The target is the bacterial RNA-binding protein KhpA.

Target sequence: MTDPVTVDSPGRAFLQYVLEAIVEDHDVLFVEASTDDLGVLLTVRVSARDMGKLIGKGGQTVRALRTLIRVIGGNVHQRVNLKILEPE

Starting nanobody (VHH) sequence: QWQLVESGGGLVQAGGSLRLSCTASGFTLSINSMGWYRQTAGNEREWVAFIFSSGVTAYADSVKGRFTISRDNAKNTVYLQMNSLKPEDTAVYYCAAFNFEYDIFSWGQGTPVTVSS

This is the structural model for those sequences.
Amino acid sequence: MTDPVTVDSPGRAFLQYVLEAIVEDHDVLFVEASTDDLGVLLTVRVSARDMGKLIGKGGQTVRALRTLIRVIGGNVHQRVNLKILEPE
Amino acid sequence: QWQLVESGGGLVQAGGSLRLSCTASGFTLSINSMGWYRQTAGNEREWVAFIFSSGVTAYADSVKGRFTISRDNAKNTVYLQMNSLKPEDTAVYYCAAFNFEYDIFSWGQGTPVTVSS
Repeated sequence: MTDPVTVDSPGRAFLQYVLEAIVEDHDVLFVEASTDDLGVLLTVRVSARDMGKLIGKGGQTVRALRTLIRVIGGNVHQRVNLKILEPE
Repeated sequence: QWQLVESGGGLVQAGGSLRLSCTASGFTLSINSMGWYRQTAGNEREWVAFIFSSGVTAYADSVKGRFTISRDNAKNTVYLQMNSLKPEDTAVYYCAAFNFEYDIFSWGQGTPVTVSS
């Protein structure tokens, strides 16, 4: 989950905002943060039909998201990684 | 040396069908998600269909109900069955392989499809 302070994990709110803006199936959208010794893992699931939007043309959207999340993490000296779950 | 080779493109009349094939060499398809993209002249490549490592499939709205993506793991091959073809489906079709982070690590060379009215 998150640490005992109410501060959101780096990148989670950004990712939530972007994904809410691009997906059609909001009921399925799932963004969760977990933290371990190596850093923060942001885990995402979208519906199958929204996977094309998440990945983007030639992977450009998911690659951009990973880049920006990494920058956000770097500003607070944390490693932040994105894991995309297969749709159900 | 990872390679994807598409085949099956050609000229077909509207309402017709084609089956595209994409065969991998140098890696095994069964653990990867695979996708089909297409590109018309002057435009960026657009997503057509995905098949995930789990076997779940997804389609762009423009092809849903007409195209079917499938995989034959024994032949290390992904297919795109295209039925009820329209002139708007005219494009170069590319197959792509994704790693577990959904970065594309291999593209095919493309196979052109022309649908005449």

Every structure and every change in binding described here is a computational prediction, with no measurement to confirm it.

What does F52L, in the binder's CDR2, do to the starting design?

Prediction: F52L underperforms in silico. F52 rests against target M51 and P87, whereas leucine meets target E86 and the binder docks differently. The ring may help set the binder's orientation. The start remains the template, the best design so far and the one that receives the next mutation.

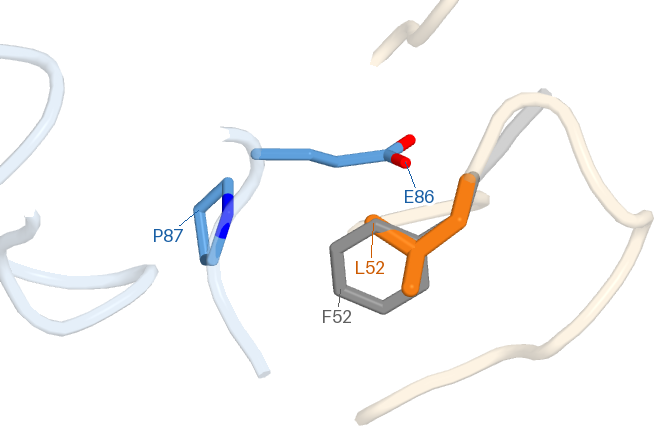
F52L beside target E86 and P87, with the old binder laid onto the new pose and the old side chain gray, the new one orange and target residues blue. The close-ups each come from a single predicted structure, whose polar contacts are dashed; the discussion ignores those that don't recur across predictions.

How does Y102R, in CDR3, compare?

Prediction: Y102R comes out behind the template. The tyrosine covers a hydrophobic patch of target M51, I55 and I84, where the charged arginine finds no lasting partner. Binder F100 takes over part of the patch, but binder E101 loses its hold on target R66.

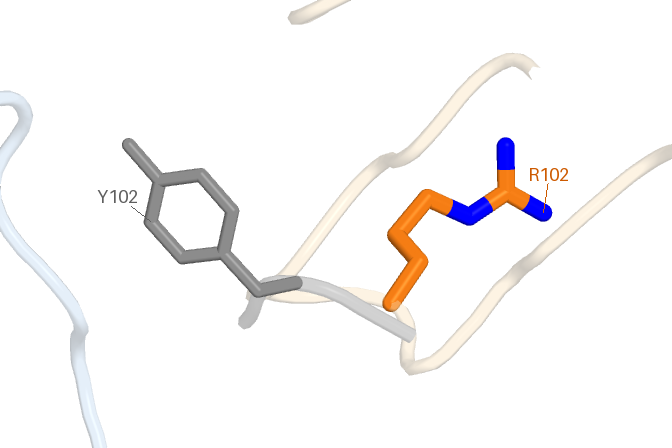
Y102R, with the old binder laid onto the new pose and no target residue near enough to draw.

What about a hydrophobic side chain there, with Y102I?

Prediction: Y102I is also less likely to bind, by the model. Isoleucine keeps none of the tyrosine's contacts, and hydrogen bonds from binder Y37, S54 and E101 disappear, although binder S33 gains one to target E86. Hydrophobic character alone seems insufficient to hold the patch from this position.

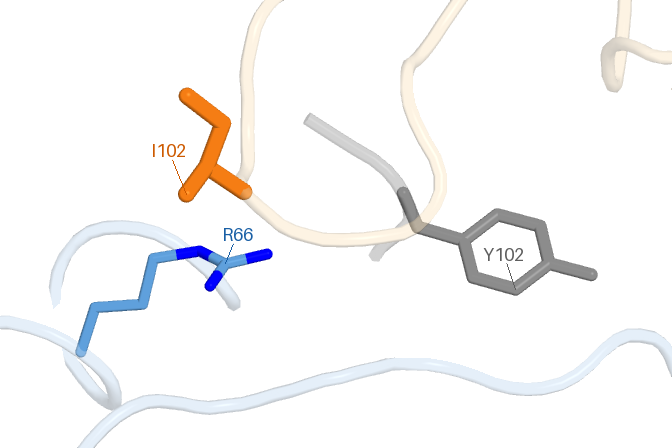
Y102I near target R66, with the old binder laid onto the new pose.

What follows from adding a hydroxyl in CDR2 with A58S?

Prediction: A58S comes out about level with the template and is not kept. Serine still touches target A48 and adds a hydrogen bond to its backbone, while binder F50 loses contact with target M51. The gain and loss may cancel.

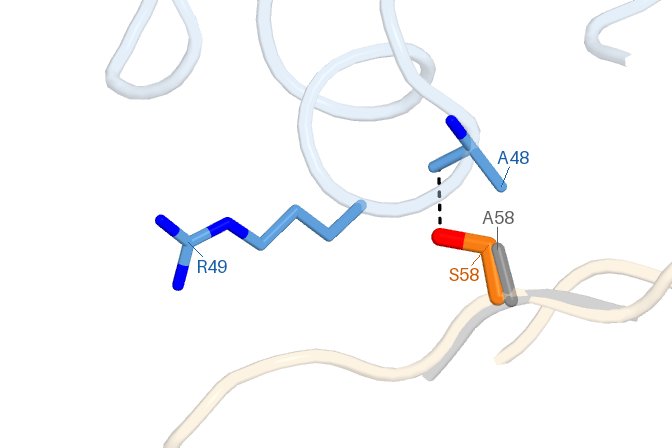
A58S beside target A48 and R49.

How does the design with Y102V fare?

Prediction: It underperforms the template in silico. Valine makes no stable contact in place of the tyrosine's with target M51, I55 and I84. Binder D61 no longer sits near the like-charged target E24, but any relief apparently falls short of the lost packing.

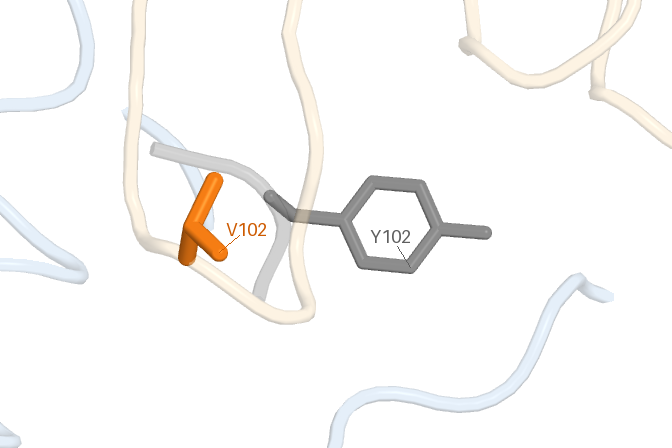
Y102V, with the old binder overlaid on the new pose and no target residue within drawing range.

Where does F52I leave the binder?

Prediction: F52I comes out behind. The model cannot place this variant reliably, so its contacts are unknown. Together with F52L, it suggests that a branched aliphatic side chain is a poor substitute for the flat ring against target M51 and P87.

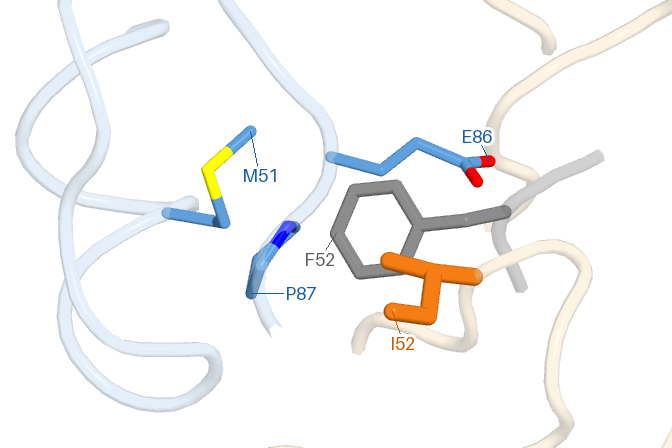
F52I with target M51, E86 and P87.

What happens when F98E puts an acid in CDR3?

Prediction: The design is far less likely to bind, by the model. F98 lies against I55 in a target helix, and with glutamate no dependable pose emerges. Burying a charge against that nonpolar side chain would probably be costly.

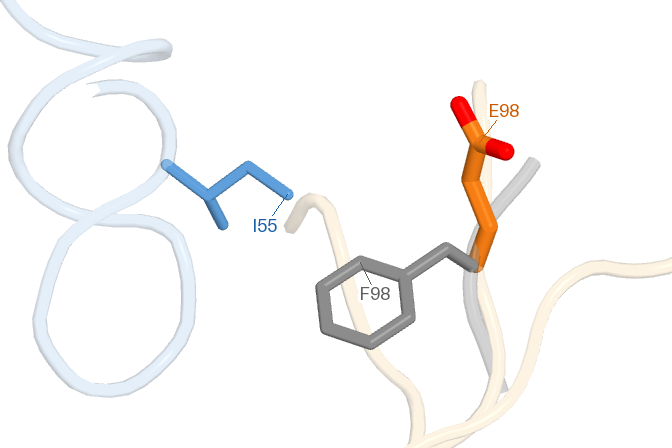
F98E near target I55, with the variant laid onto the earlier design's pose.

How does S54N+Y102T, spanning CDR2 and CDR3, perform?

Prediction: S54N+Y102T outperforms the start in silico and becomes the template. N54 keeps the backbone hydrogen bond to target E86, trades serine's side-chain bond for packing against that residue, and bonds to the backbone of target P87. T102 has no regular partner. The pose shifts, bringing binder F52, F98 and F100 onto target A48, V62 and M51 respectively, while framework Y37 and W47 lose contacts with target G56 and G52. The new packing may make up for the missing tyrosine, but neither mutation is tested alone, so the credit belongs to the pair.

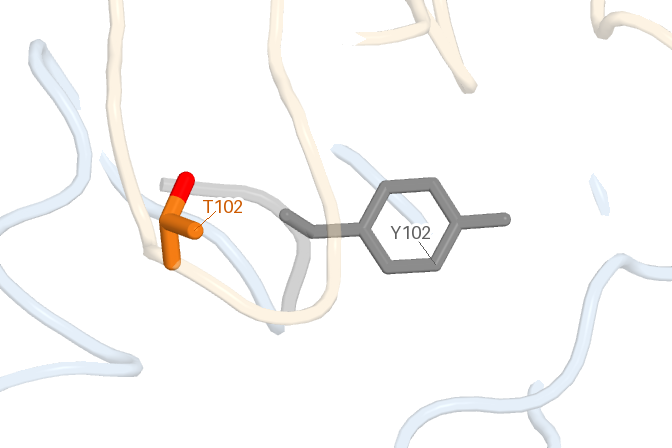
Y102T, with the old binder laid onto the new pose and no target residue close enough to show.

What does F52L+D103V do to this template?

Prediction: The pair comes out far behind, with no trustworthy pose. In the template, F52 touches target A48, M51 and P87, while D103 in CDR3 lies against target R63 and R66 and forms a salt bridge with the latter. Losing the ring and losing the charge could both contribute.

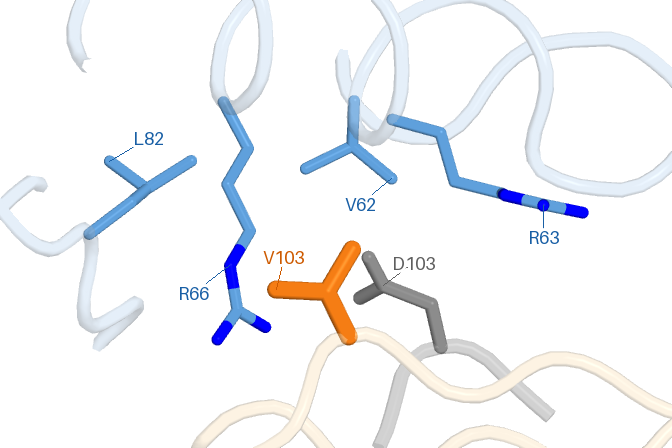
D103V among target V62, R63, R66 and L82.

And if N54D turns the CDR2 amide into an acid?

Prediction: N54D underperforms by a wide margin in silico. The asparagine's hydrogen bonds to target E86 and P87 vanish, the pose shifts, and binder F50, A58 and F100 also lose contacts. Aspartate has nearly the same shape, but its side chain cannot donate a hydrogen bond and is probably repelled by target E86.

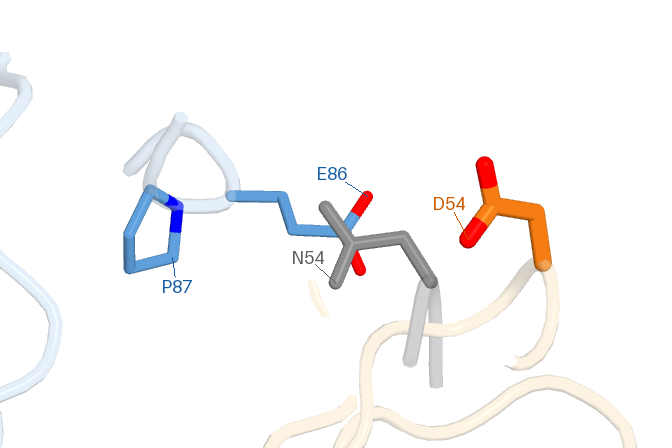
N54D beside target E86 and P87.

How does the same exchange fare in CDR1, as N32D?

Prediction: N32D comes out ahead and is carried forward. N32 only grazes target E86, and aspartate places a negative charge near that same acid. This would ordinarily be unfavorable, so the contacts do not explain the gain.

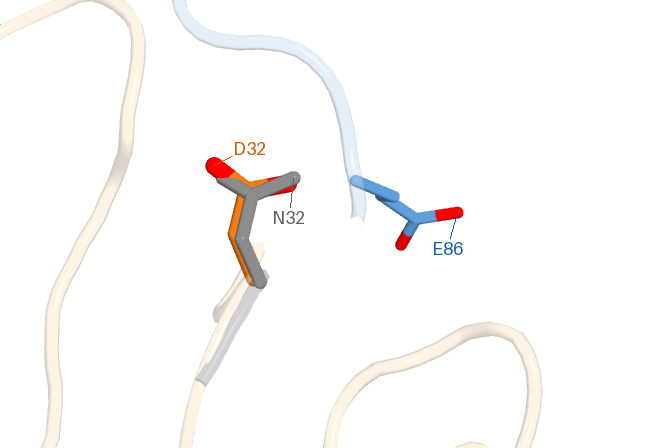
N32D near target E86.

What is the effect of F98Y?

Prediction: F98Y makes the new template less likely to bind, by the model. Phenylalanine touches both target I55 and V62, while tyrosine retains only I55. The added hydroxyl may be awkward to accommodate in this nonpolar spot.

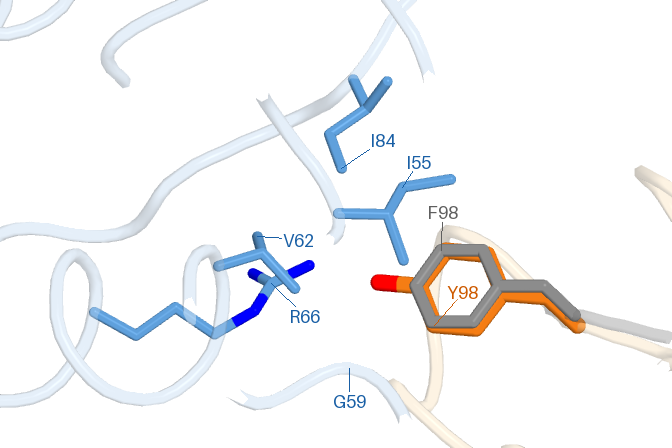
F98Y with target I55, G59, V62, R66 and I84.

What comes of S33L, in CDR1?

Prediction: S33L outperforms the template in silico and is retained. Serine has no consistent contact, whereas leucine reaches target M51, already flanked by binder F50, F52 and F100. Fuller burial of the methionine plausibly explains the gain, even though binder F98 gives up its contact with target V62.

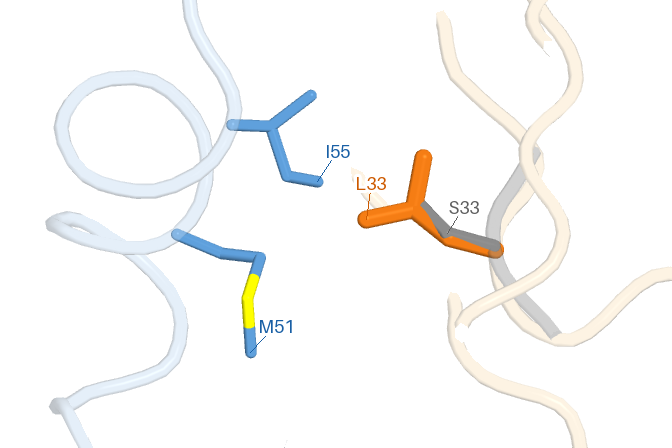
S33L beside target M51 and I55.

How does V56F+F98V, enlarging one side chain and shrinking another, turn out?

Prediction: This design comes out far behind. In the template, V56 of CDR2 touches target P87 and F98 touches target I55, but the variant has no reliable placement. Crowding at the first site or a gap at the second could be responsible, and the two cannot be separated here.

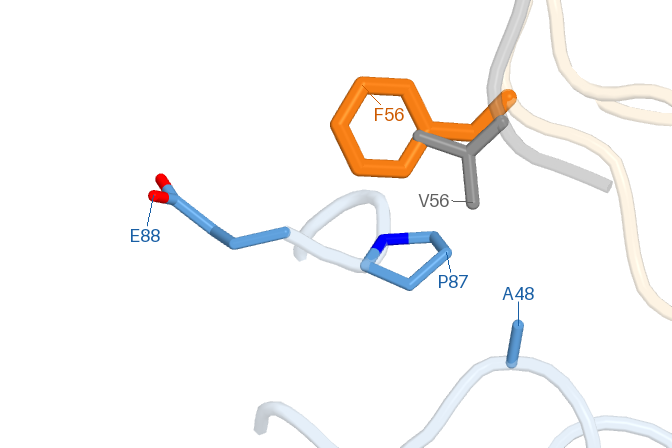
V56F with target A48, P87 and E88.

What about F52L+F98R?

Prediction: By the model, binding is far less likely. The mutations remove one ring from target A48, M51 and P87 and another from target I55, and no convincing pose remains. This agrees with the earlier single mutations at both positions, though arginine's own share is unknown.

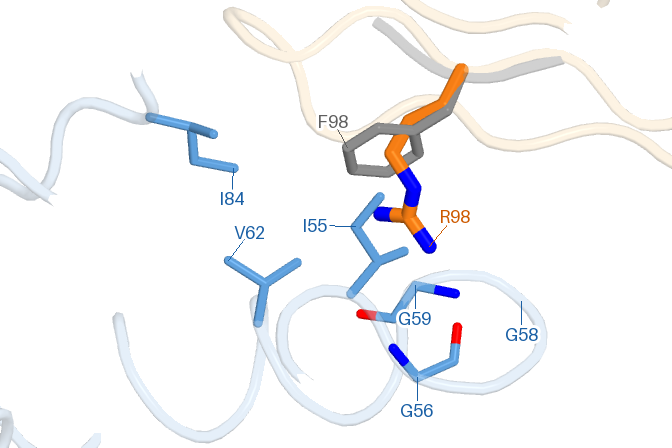
F98R laid onto the earlier design's pose, with target I55, G56, G58, G59, V62 and I84.

How does the binder respond to F100V, in CDR3?

Prediction: F100V underperforms heavily in silico. Phenylalanine spans target M51, I84 and E86. Valine keeps the backbone hydrogen bond to target R66, but of those three it reaches only I84. Binder S53 and N54 also lose their backbone bonds to target E86, suggesting that the large ring helps keep CDR2 seated.

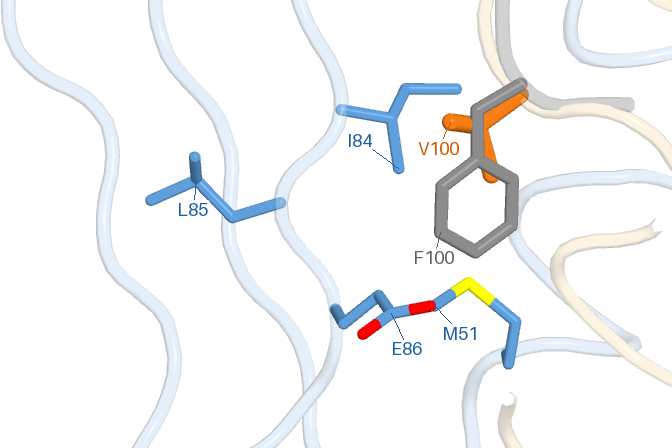
F100V beside target M51, I84, L85 and E86.

What happens when D103N removes a charge from CDR3?

Prediction: D103N comes out behind the template. Asparagine still touches target R66 and hydrogen-bonds to it, but the salt bridge is gone, as are the contacts with target R63. A negative charge appears to suit this pair of helix arginines better than a neutral amide does.

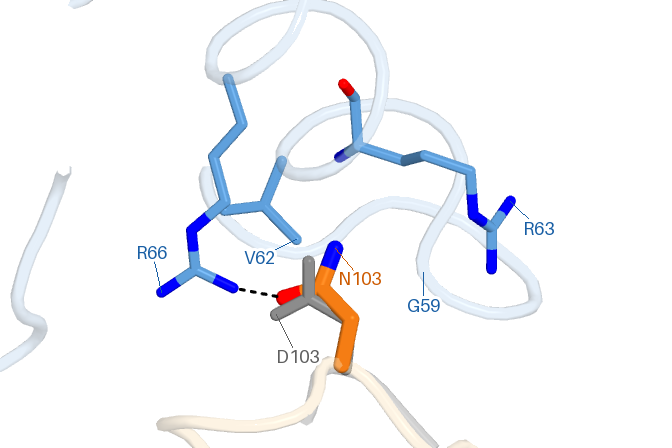
D103N with target G59, V62, R63 and R66.

Where does F98N stand?

Prediction: F98N underperforms in silico. Asparagine still touches target I55, and binder F100 now does too, so the contacts alone do not account for the drop. A small polar amide may simply cover isoleucine less well than a phenyl ring.

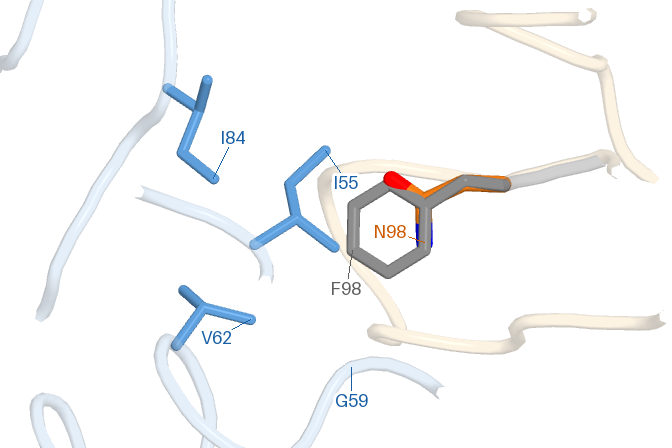
F98N near target I55, G59, V62 and I84.

What does F50Y+F105S, in CDR2 and CDR3, bring?

Prediction: The design is about as likely to bind as the template, by the model, and is not adopted. Y50 stays against target M51 and G52 and adds a hydrogen bond to the G52 backbone. F105 lies on target I55 and G58, whereas serine only brushes G58. Elsewhere, a salt bridge forms between binder D61 and target R49, another breaks between binder E44 and target K57, and binder L33 leaves target M51. These changes may offset one another.

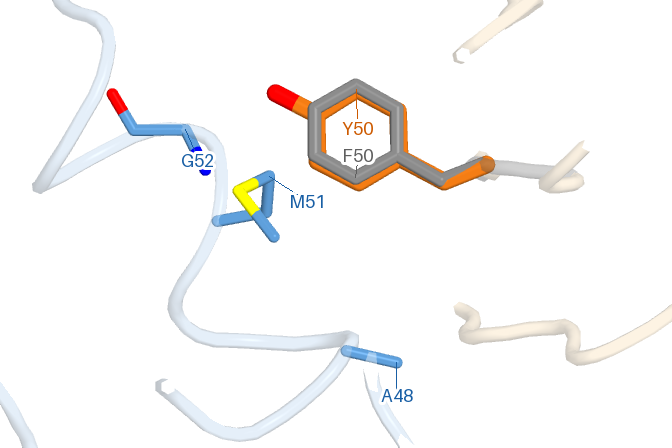
F50Y beside target A48, M51 and G52.

Which design ranks best overall?

Prediction: N32D+S33L+S54N+Y102T, which comes out far ahead of the start and has a confidently modelled interface.

Final sequence: QWQLVESGGGLVQAGGSLRLSCTASGFTLSIDLMGWYRQTAGNEREWVAFIFSNGVTAYADSVKGRFTISRDNAKNTVYLQMNSLKPEDTAVYYCAAFNFETDIFSWGQGTPVTVSS

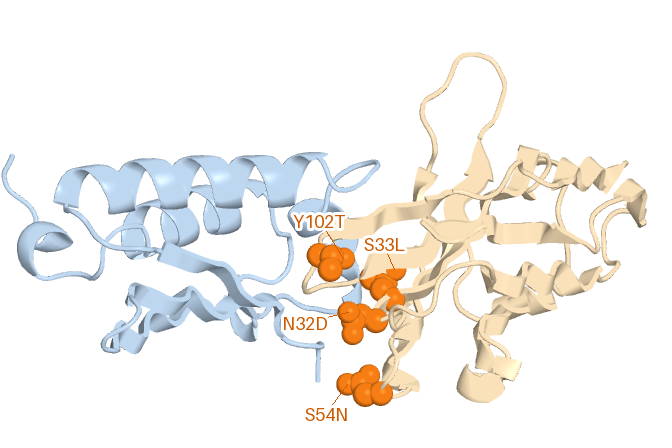
The whole final complex, with the target pale blue, the binder pale orange and the side chains that differ from the start as orange spheres.

What does this target want from a binder?

The predictions favor nonpolar cover over target M51, I55 and I84, supplied by phenylalanines at binder positions 52, 98 and 100 and leucine at 33. Binder F50 and F105 add to that surface, though they tolerate a joint change to tyrosine and serine.

Around this core, the model prefers matched polar groups: binder S53 and N54 hydrogen-bonding to the target's E86–P87 loop, and an acid at binder position 103 facing target R63 and R66. Binder D32 is favored for no evident structural reason, and T102 is supported only in combination with N54.

On the binder, the predictions argue against aliphatic replacements at 52 or 100, polar or charged groups at 98, an acid at 54 and loss of the charge at 103. In the starting design, they also disfavor replacing Y102 alone with arginine, isoleucine or valine.